# Reading a Curlin minibinder, one side chain at a time

Our target is Curlin, from Hyphomicrobiales.

Target sequence: MIRLSLSAAIVALAGFTPVASASANDFRIEQFGWANSSGGSQHGYRNRMRVHQDGRYNTSVGEQRGKRNLSVVGQNGRGNFGATYQTGKRNAAGIGQFGSNHTTILTQDGNGNIAAGVQVGHGCDANVAQRGRGNVAAIVQACD

Starting minibinder: SNILFIDISLIDKEGNITPIKIEEEVEEEPAVVLAIELKRSVPYALEMRRRGFPKVRILIRIPKN

Modelled complex:
Amino acid sequence: MIRLSLSAAIVALAGFTPVASASANDFRIEQFGWANSSGGSQHGYRNRMRVHQDGRYNTSVGEQRGKRNLSVVGQNGRGNFGATYQTGKRNAAGIGQFGSNHTTILTQDGNGNIAAGVQVGHGCDANVAQRGRGNVAAIVQACD
Amino acid sequence: SNILFIDISLIDKEGNITPIKIEEEVEEEPAVVLAIELKRSVPYALEMRRRGFPKVRILIRIPKN
């Protein structure tokens, strides 16, 4: 009798068990090379941010406020700047910069918005802003 | 159905802009369409750059509002 209740009693006495992904934000950074900088903030619930930098002097800034926002920034080269600013729910932002001195800024305010920027070459500049729900936009640039 | 807009700007060495605009009705989910068009757009931009357009811009939109 006592042994049958012991496992249930141990779980109940623990008071709280972690619920997988219930409130977790996830921020993963991979940096290769030197003088790469990545920073940002996550306010809220189940926001995900991933940054991959390979090269030199690449800068990534990410800000997420709300729920289930996704940001992915990949930078390969030198002196690239990528920033994502997300407020709301289920917004997705992606930046891919290949080469040097690219700038992409993606700003999303609302729900379910998708923005992407891909730049190759040298000195491309992109700024995408979305407000509302379900907006989908991407920009692809090749510059010399 | 959703409407896909693709605005391409090919910018030559003299700074002249050749615009190409594509408008197409699509039945797939917007995120799927975006993924497909991104996969096509990067090689296209690189090829046009190789053919003598030092700047290529491709804007892909599926508007809701």

Every structure here is predicted, and every verdict on binding is computed from those structures rather than measured.

## Round 1: Ile58Trp

We begin with Ile58Trp, in the binder's third strand, and it is strongly disfavored by the calculation. In the starting design, Ile58 does two jobs: its backbone hydrogen-bonds to the backbone of target Val140, and its side chain rests against that same valine. With tryptophan, the binder can no longer be placed reliably on the target. Strands must lie close to pair, so a reasonable inference is that the large indole ring does not fit. The starting design remains our best so far, which we will call the incumbent.

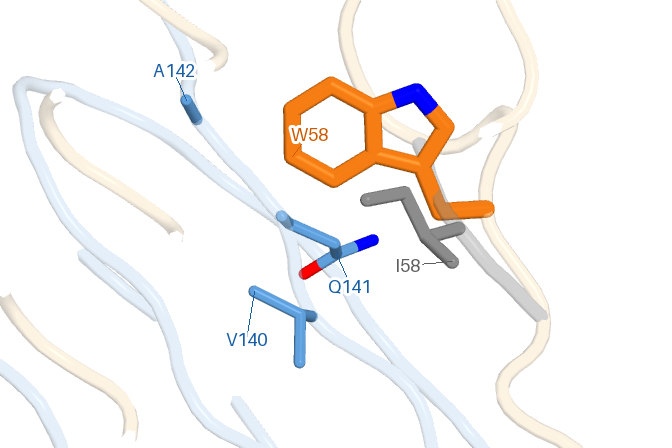
Ile58Trp beside target Val140, Gln141 and Ala142, with the old side chain gray, the new one orange and the target's residues blue. In every panel, a dashed line is a polar contact in that particular model; only those that persist from model to model count as bonds in the text.

## Round 2: Asn65His

Now go to the binder's C-terminal residue, where Asn65His is neither favored nor disfavored by the calculation. Neither side chain keeps up any contact with the target, which probably explains the indifference. Elsewhere, binder Arg49 stops packing against target Asp144, at no apparent cost. We keep the asparagine.

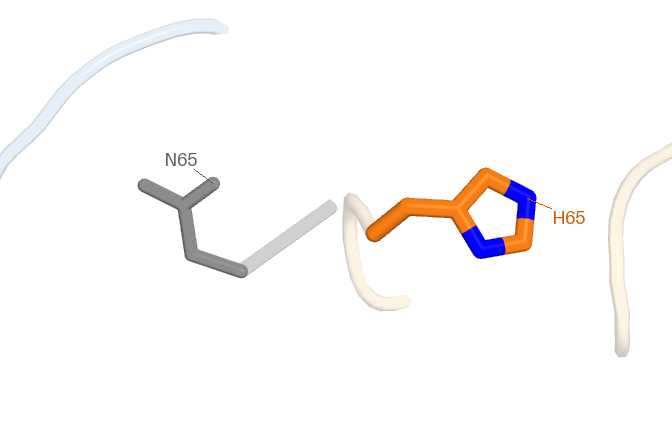
Asn65His, with the old binder laid onto the new pose and no target residue near enough to draw.

## Round 3: Lys55Asn

The calculation heavily disfavors Lys55Asn, near the start of the binder's third strand. Lys55 lies against target Cys143, while the variant has no dependable pose for us to inspect. Remember that lysine carries a long hydrocarbon stem beneath its charge. Asparagine is shorter and less at home in a strand, so it may give up both packing and local order. Lysine stays.

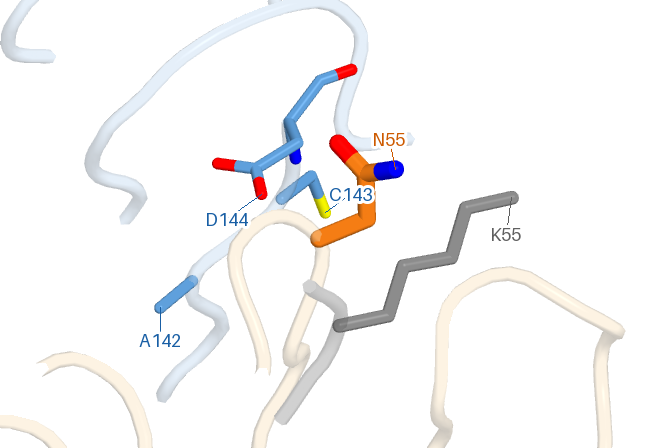
Lys55Asn, laid onto the earlier design's pose, with target Ala142, Cys143 and Asp144.

## Round 4: Ser41Asn and Arg57Met

Here two swaps arrive together, Ser41Asn in the binder's helix and Arg57Met in its third strand, and the pair is strongly disfavored by the calculation. In the incumbent, Ser41 touches target Val140, and Arg57 lies along target Ile139 and Gln141. Afterward, the position of the whole binder is uncertain. A larger polar group might crowd Val140, or methionine might suit the glutamine poorly, but we cannot separate the two effects. Neither swap is kept.

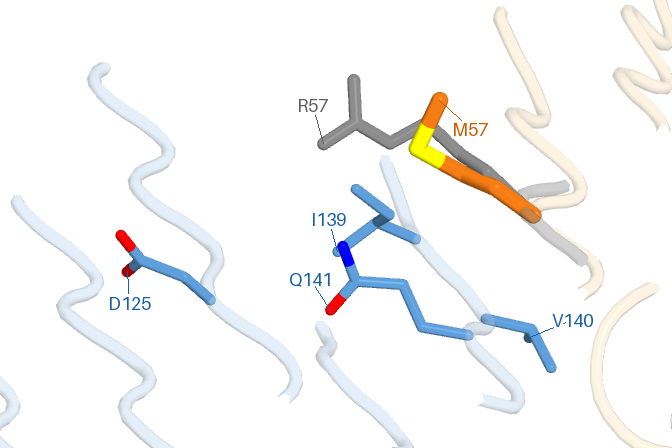
Arg57Met, laid onto the earlier design's pose, with target Asp125, Ile139, Val140 and Gln141.

## Round 5: Ala45Asn

One turn along the binder's helix comes Ala45Asn, which the calculation disfavors by a wide margin. Ala45 only grazes target Val140 and Ala142, yet replacing it leaves no credible model of the complex. Light contact need not mean spare room. The methyl group probably occupies a tight, nonpolar space where an amide would struggle to fit or find hydrogen-bond partners. The incumbent stands.

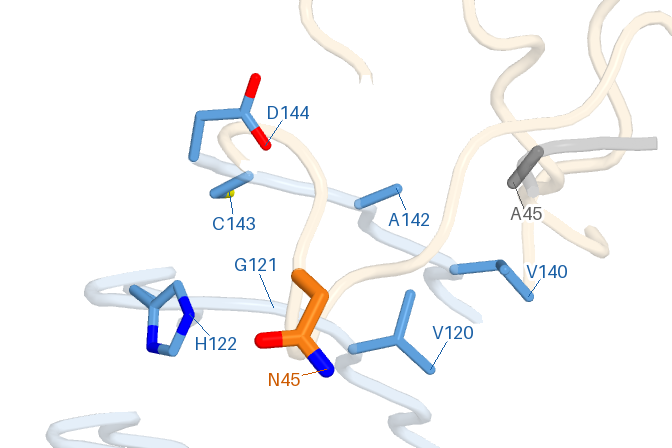
Ala45Asn, laid onto the earlier design's pose, among target residues including Val120, Val140 and Ala142.

## Round 6: Val56Ala

Back on the third strand, Val56Ala is disfavored by the calculation. The backbone hydrogen bond to target Ala142 survives, and the losses show up nearby: binder Arg49 gives up its packing against target Asp144, as does binder Arg57 against target Gln141. Valine branches at its beta carbon, a shape that suits an extended strand, so it may help hold its neighbors in position. We retain it.

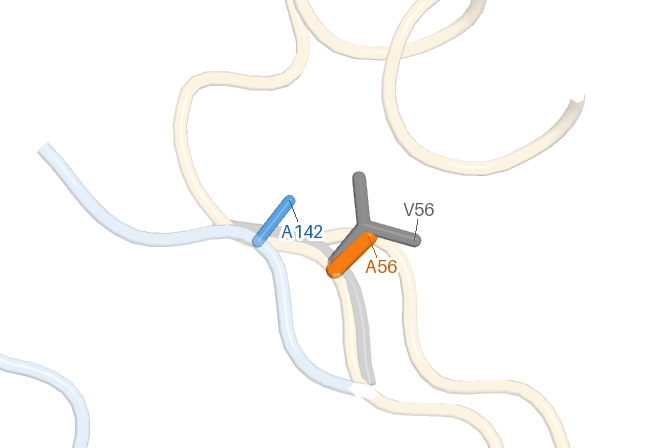
Val56Ala beside target Ala142, with the old binder laid onto the new pose.

## Round 7: Arg57Thr

Next door, Arg57Thr is favored by the calculation. Threonine meets the same target residues as arginine, Ile139 and Gln141, while binder Ile58 actually loses its packing against target Val140. The contacts alone therefore do not explain the gain. One plausible reading is that a short, beta-branched residue steadies the strand and covers this patch with less flexibility to surrender. The Thr57 design becomes the incumbent.

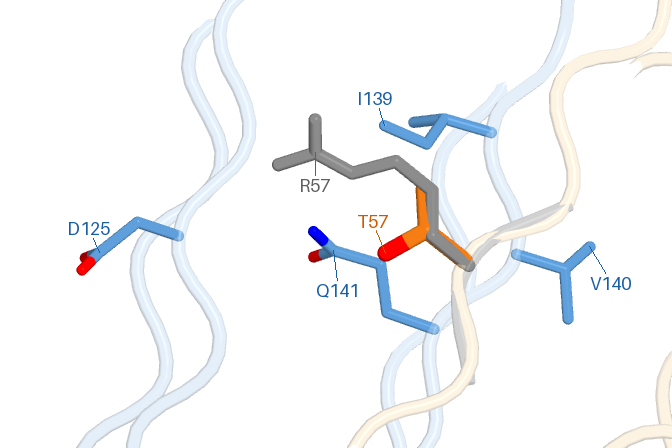
Arg57Thr with target Asp125, Ile139, Val140 and Gln141.

## Round 8: Leu38Ile and Lys64Pro

Take Leu38Ile in the helix together with Lys64Pro in the binder's tail: the calculation strongly favors the combination. Leu38 touches target Ala138, whereas isoleucine reaches both Ala138 and Val140. Lys64 merely brushes the target loop of Arg133, Gly134 and Asn135, whereas proline settles against Gly134 and Asn135.

The changes spread, too. Binder Thr57 gains a hydrogen bond to target Gln141, and binder Ile58 recovers its packing against Val140, although binder Val42 eases away from target Val118. A better-fitting helix and a stiffer tail could each contribute, and neither swap is tested alone. Both go into the new incumbent.

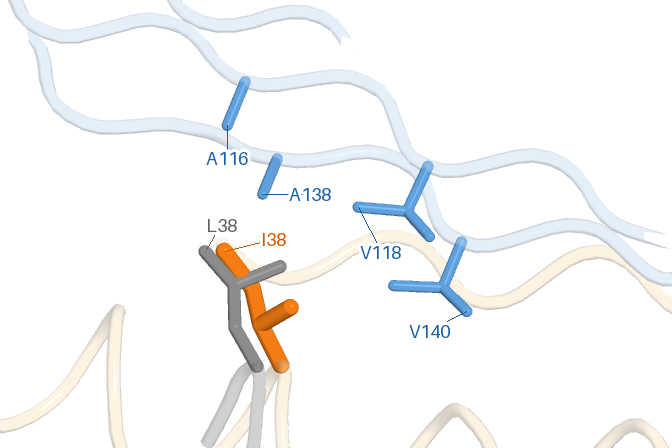
Leu38Ile with target Ala116, Val118, Ala138 and Val140.

## Round 9: Leu34Lys and Ala45Leu

Two helix swaps, Leu34Lys and Ala45Leu, are together sharply disfavored by the calculation. Leu34 covers target Val136, Ala137 and Ala138, and Ala45 just skims target Ala142; the variant finds no convincing placement. Lysine would bring a charge onto a nonpolar patch, and leucine would add bulk where space may be short. Either could be responsible, and we carry neither forward.

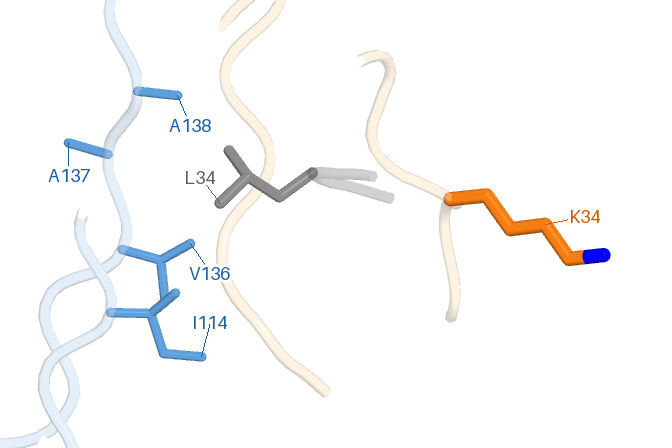
Leu34Lys, laid onto the earlier design's pose, with target Ile114, Val136, Ala137 and Ala138.

## Round 10: Thr57Ala

We return to the third strand with Thr57Ala, and the calculation strongly disfavors it. Threonine sits against target Ile139 and Gln141 and hydrogen-bonds to the glutamine. Alanine loses all of that, leaving only a glancing touch on target Val140, and binder Ile38 also loses its packing against that valine. This position seems to need enough side chain to reach its partners, and perhaps threonine's preference for strands as well. Thr57 stays.

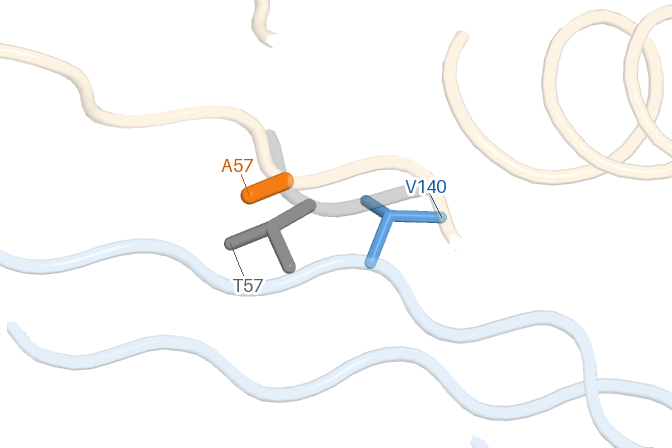
Thr57Ala beside target Val140, with the old binder laid onto the new pose.

## Round 11: Val42Arg

Val42Arg, in the binder's helix, is heavily disfavored by the calculation. In the incumbent, this valine makes only faint contact with target Val118 and Val140. With arginine, no trustworthy pose emerges. The likely difficulty is fitting a long, charged side chain between the helix and a hydrophobic surface, so the incumbent keeps its valine.

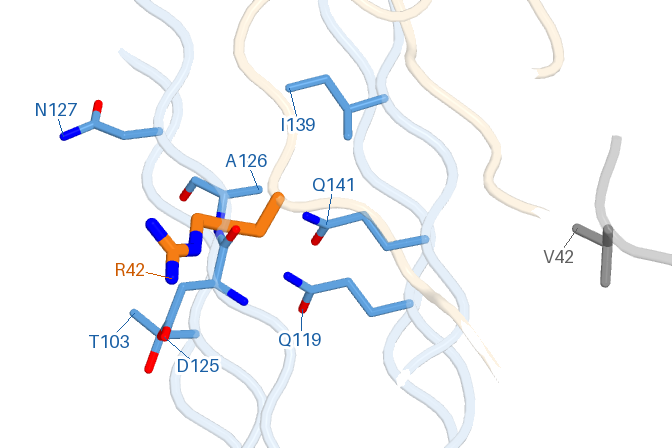
Val42Arg, laid onto the earlier design's pose, with target residues including Gln119, Asp125, Ile139 and Gln141.

## Round 12: Leu59His

With Leu59His in the third strand, the calculation shows no real preference. Leucine scarcely reaches target Ala138, while histidine leans against target Ile139. Notice that an added contact does not automatically improve predicted binding; here it may simply be worth little. The swap is left behind.

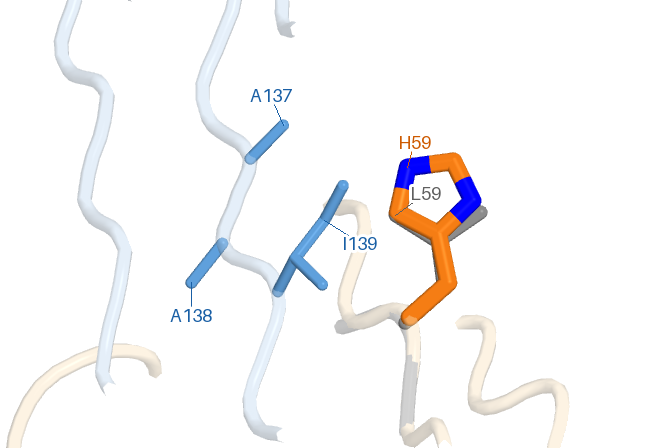
Leu59His with target Ala137, Ala138 and Ile139.

## Round 13: Ile58Met

Ile58Met, on the same strand, comes out about level with the incumbent in the calculation. Methionine preserves both the backbone hydrogen bond and the side-chain contact with target Val140, and binder Arg49 picks up packing against target Asp144. Compare the tryptophan we saw earlier: a slim, flexible chain can apparently adapt where a broad, rigid ring cannot. With no clear gain, Ile58 remains.

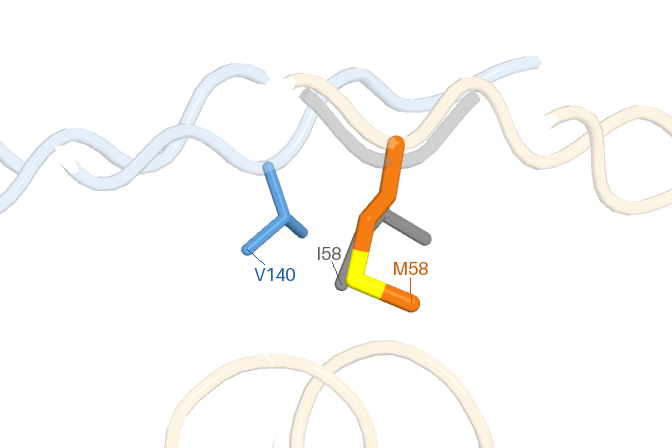
Ile58Met beside target Val140.

## Round 14: Asn2Tyr

Over in the binder's first strand, the calculation favors Asn2Tyr. Neither residue has a lasting contact with the target. Binder Arg49 does gain packing against target Asp144, but that also happens in the previous round without benefit, so the contacts leave this result unexplained. Tyrosine suits strands and might act indirectly by supporting the binder's own sheet. Tyr2 joins the incumbent.

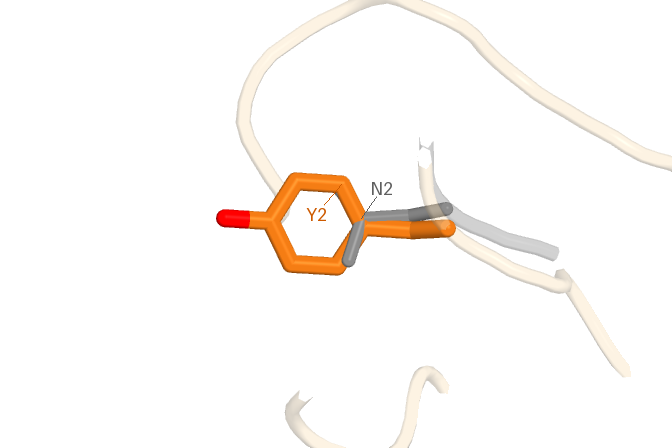
Asn2Tyr, with no target residue close enough to draw.

## Round 15: Arg49Lys

The helix swap Arg49Lys is neither favored nor disfavored by the calculation. Both side chains lie against target Ala142, Cys143 and Asp144, and both form a salt bridge with the aspartate. That suggests a positive charge on a long stem is sufficient here, whichever residue supplies it. We stay with arginine.

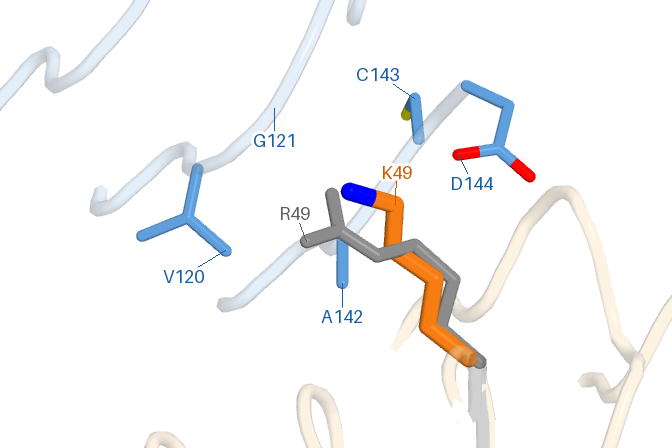
Arg49Lys with target Val120, Gly121, Ala142, Cys143 and Asp144.

## Round 16: Thr57Asn and Ile60Tyr

Pair Thr57Asn with Ile60Tyr, both in the third strand, and the result is strongly disfavored by the calculation. Asn57 still hydrogen-bonds to target Gln141, but loses threonine's packing against that residue and Ile139. Tyr60 keeps the backbone hydrogen bond and side-chain contact with target Ala138, while binder Leu34 loses touch with target Ala137.

The cost may come from the missing packing at position 57, from the larger ring nudging the helix, or from both. Keeping these hydrogen bonds is evidently not enough, and the incumbent holds.

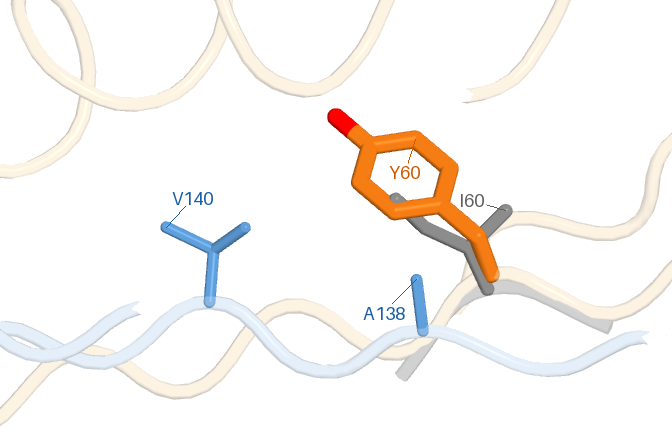
Ile60Tyr with target Ala138 and Val140.

## What this target wants from a binder

The best design overall carries Asn2Tyr, Leu38Ile, Arg57Thr and Lys64Pro. The calculation strongly favors it over the start, and its interface is predicted with confidence.

Final sequence: SYILFIDISLIDKEGNITPIKIEEEVEEEPAVVLAIEIKRSVPYALEMRRRGFPKVTILIRIPPN

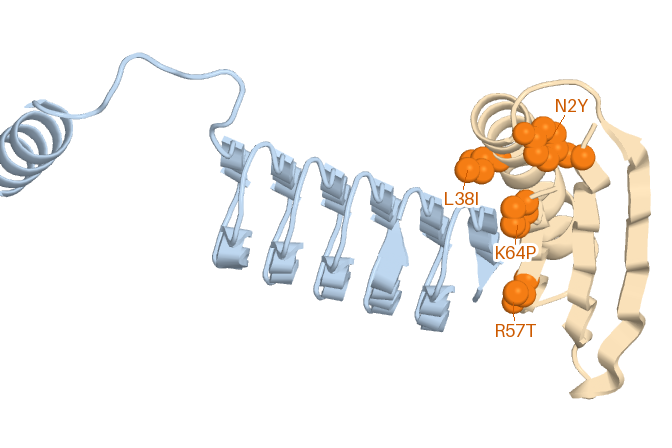
The whole final complex, with the target pale blue, the binder pale orange and the side chains that differ from the start as orange spheres.

So what should you take away? First, the predictions favor a binder that pairs with the target's C-terminal strand. Binder Pro54, Val56, Ile58, Ile60 and Ile62 make backbone hydrogen bonds to target Asp144, Ala142, Val140, Ala138 and Val136, respectively. Along this stretch, lysine is preferred to asparagine at 55, valine is preferred to alanine at 56, and either isoleucine or methionine serves at 58. Threonine is the best residue tried at 57, where it touches target Ile139 and hydrogen-bonds to Gln141.

Second, they favor a helix that covers the target's nonpolar face. Binder Pro30, Leu34 and Ile38 lie over the stretch from target Val136 to Val140, and binder Leu46 meets target Val120. Compact side chains sit at binder positions 41, 42 and 45, and arginine or lysine at 49 pairs with target Asp144. Beyond the helix, binder Pro64 rests against target Gly134, though its benefit cannot be separated from that of Ile38, and Tyr2 is favored without any steady target contact.

Finally, the predictions argue against tryptophan at binder position 58, alanine at 56 or 57, arginine at 42, and asparagine at 45 or 55. Asn41, Met57, Lys34, Leu45, Asn57 and Tyr60 are suspect too, but appear only in paired swaps. For predicted binding to this Curlin, keep the pairing strand rich in beta-branched residues, and avoid adding bulk or charge where the helix faces the target's valines and alanines.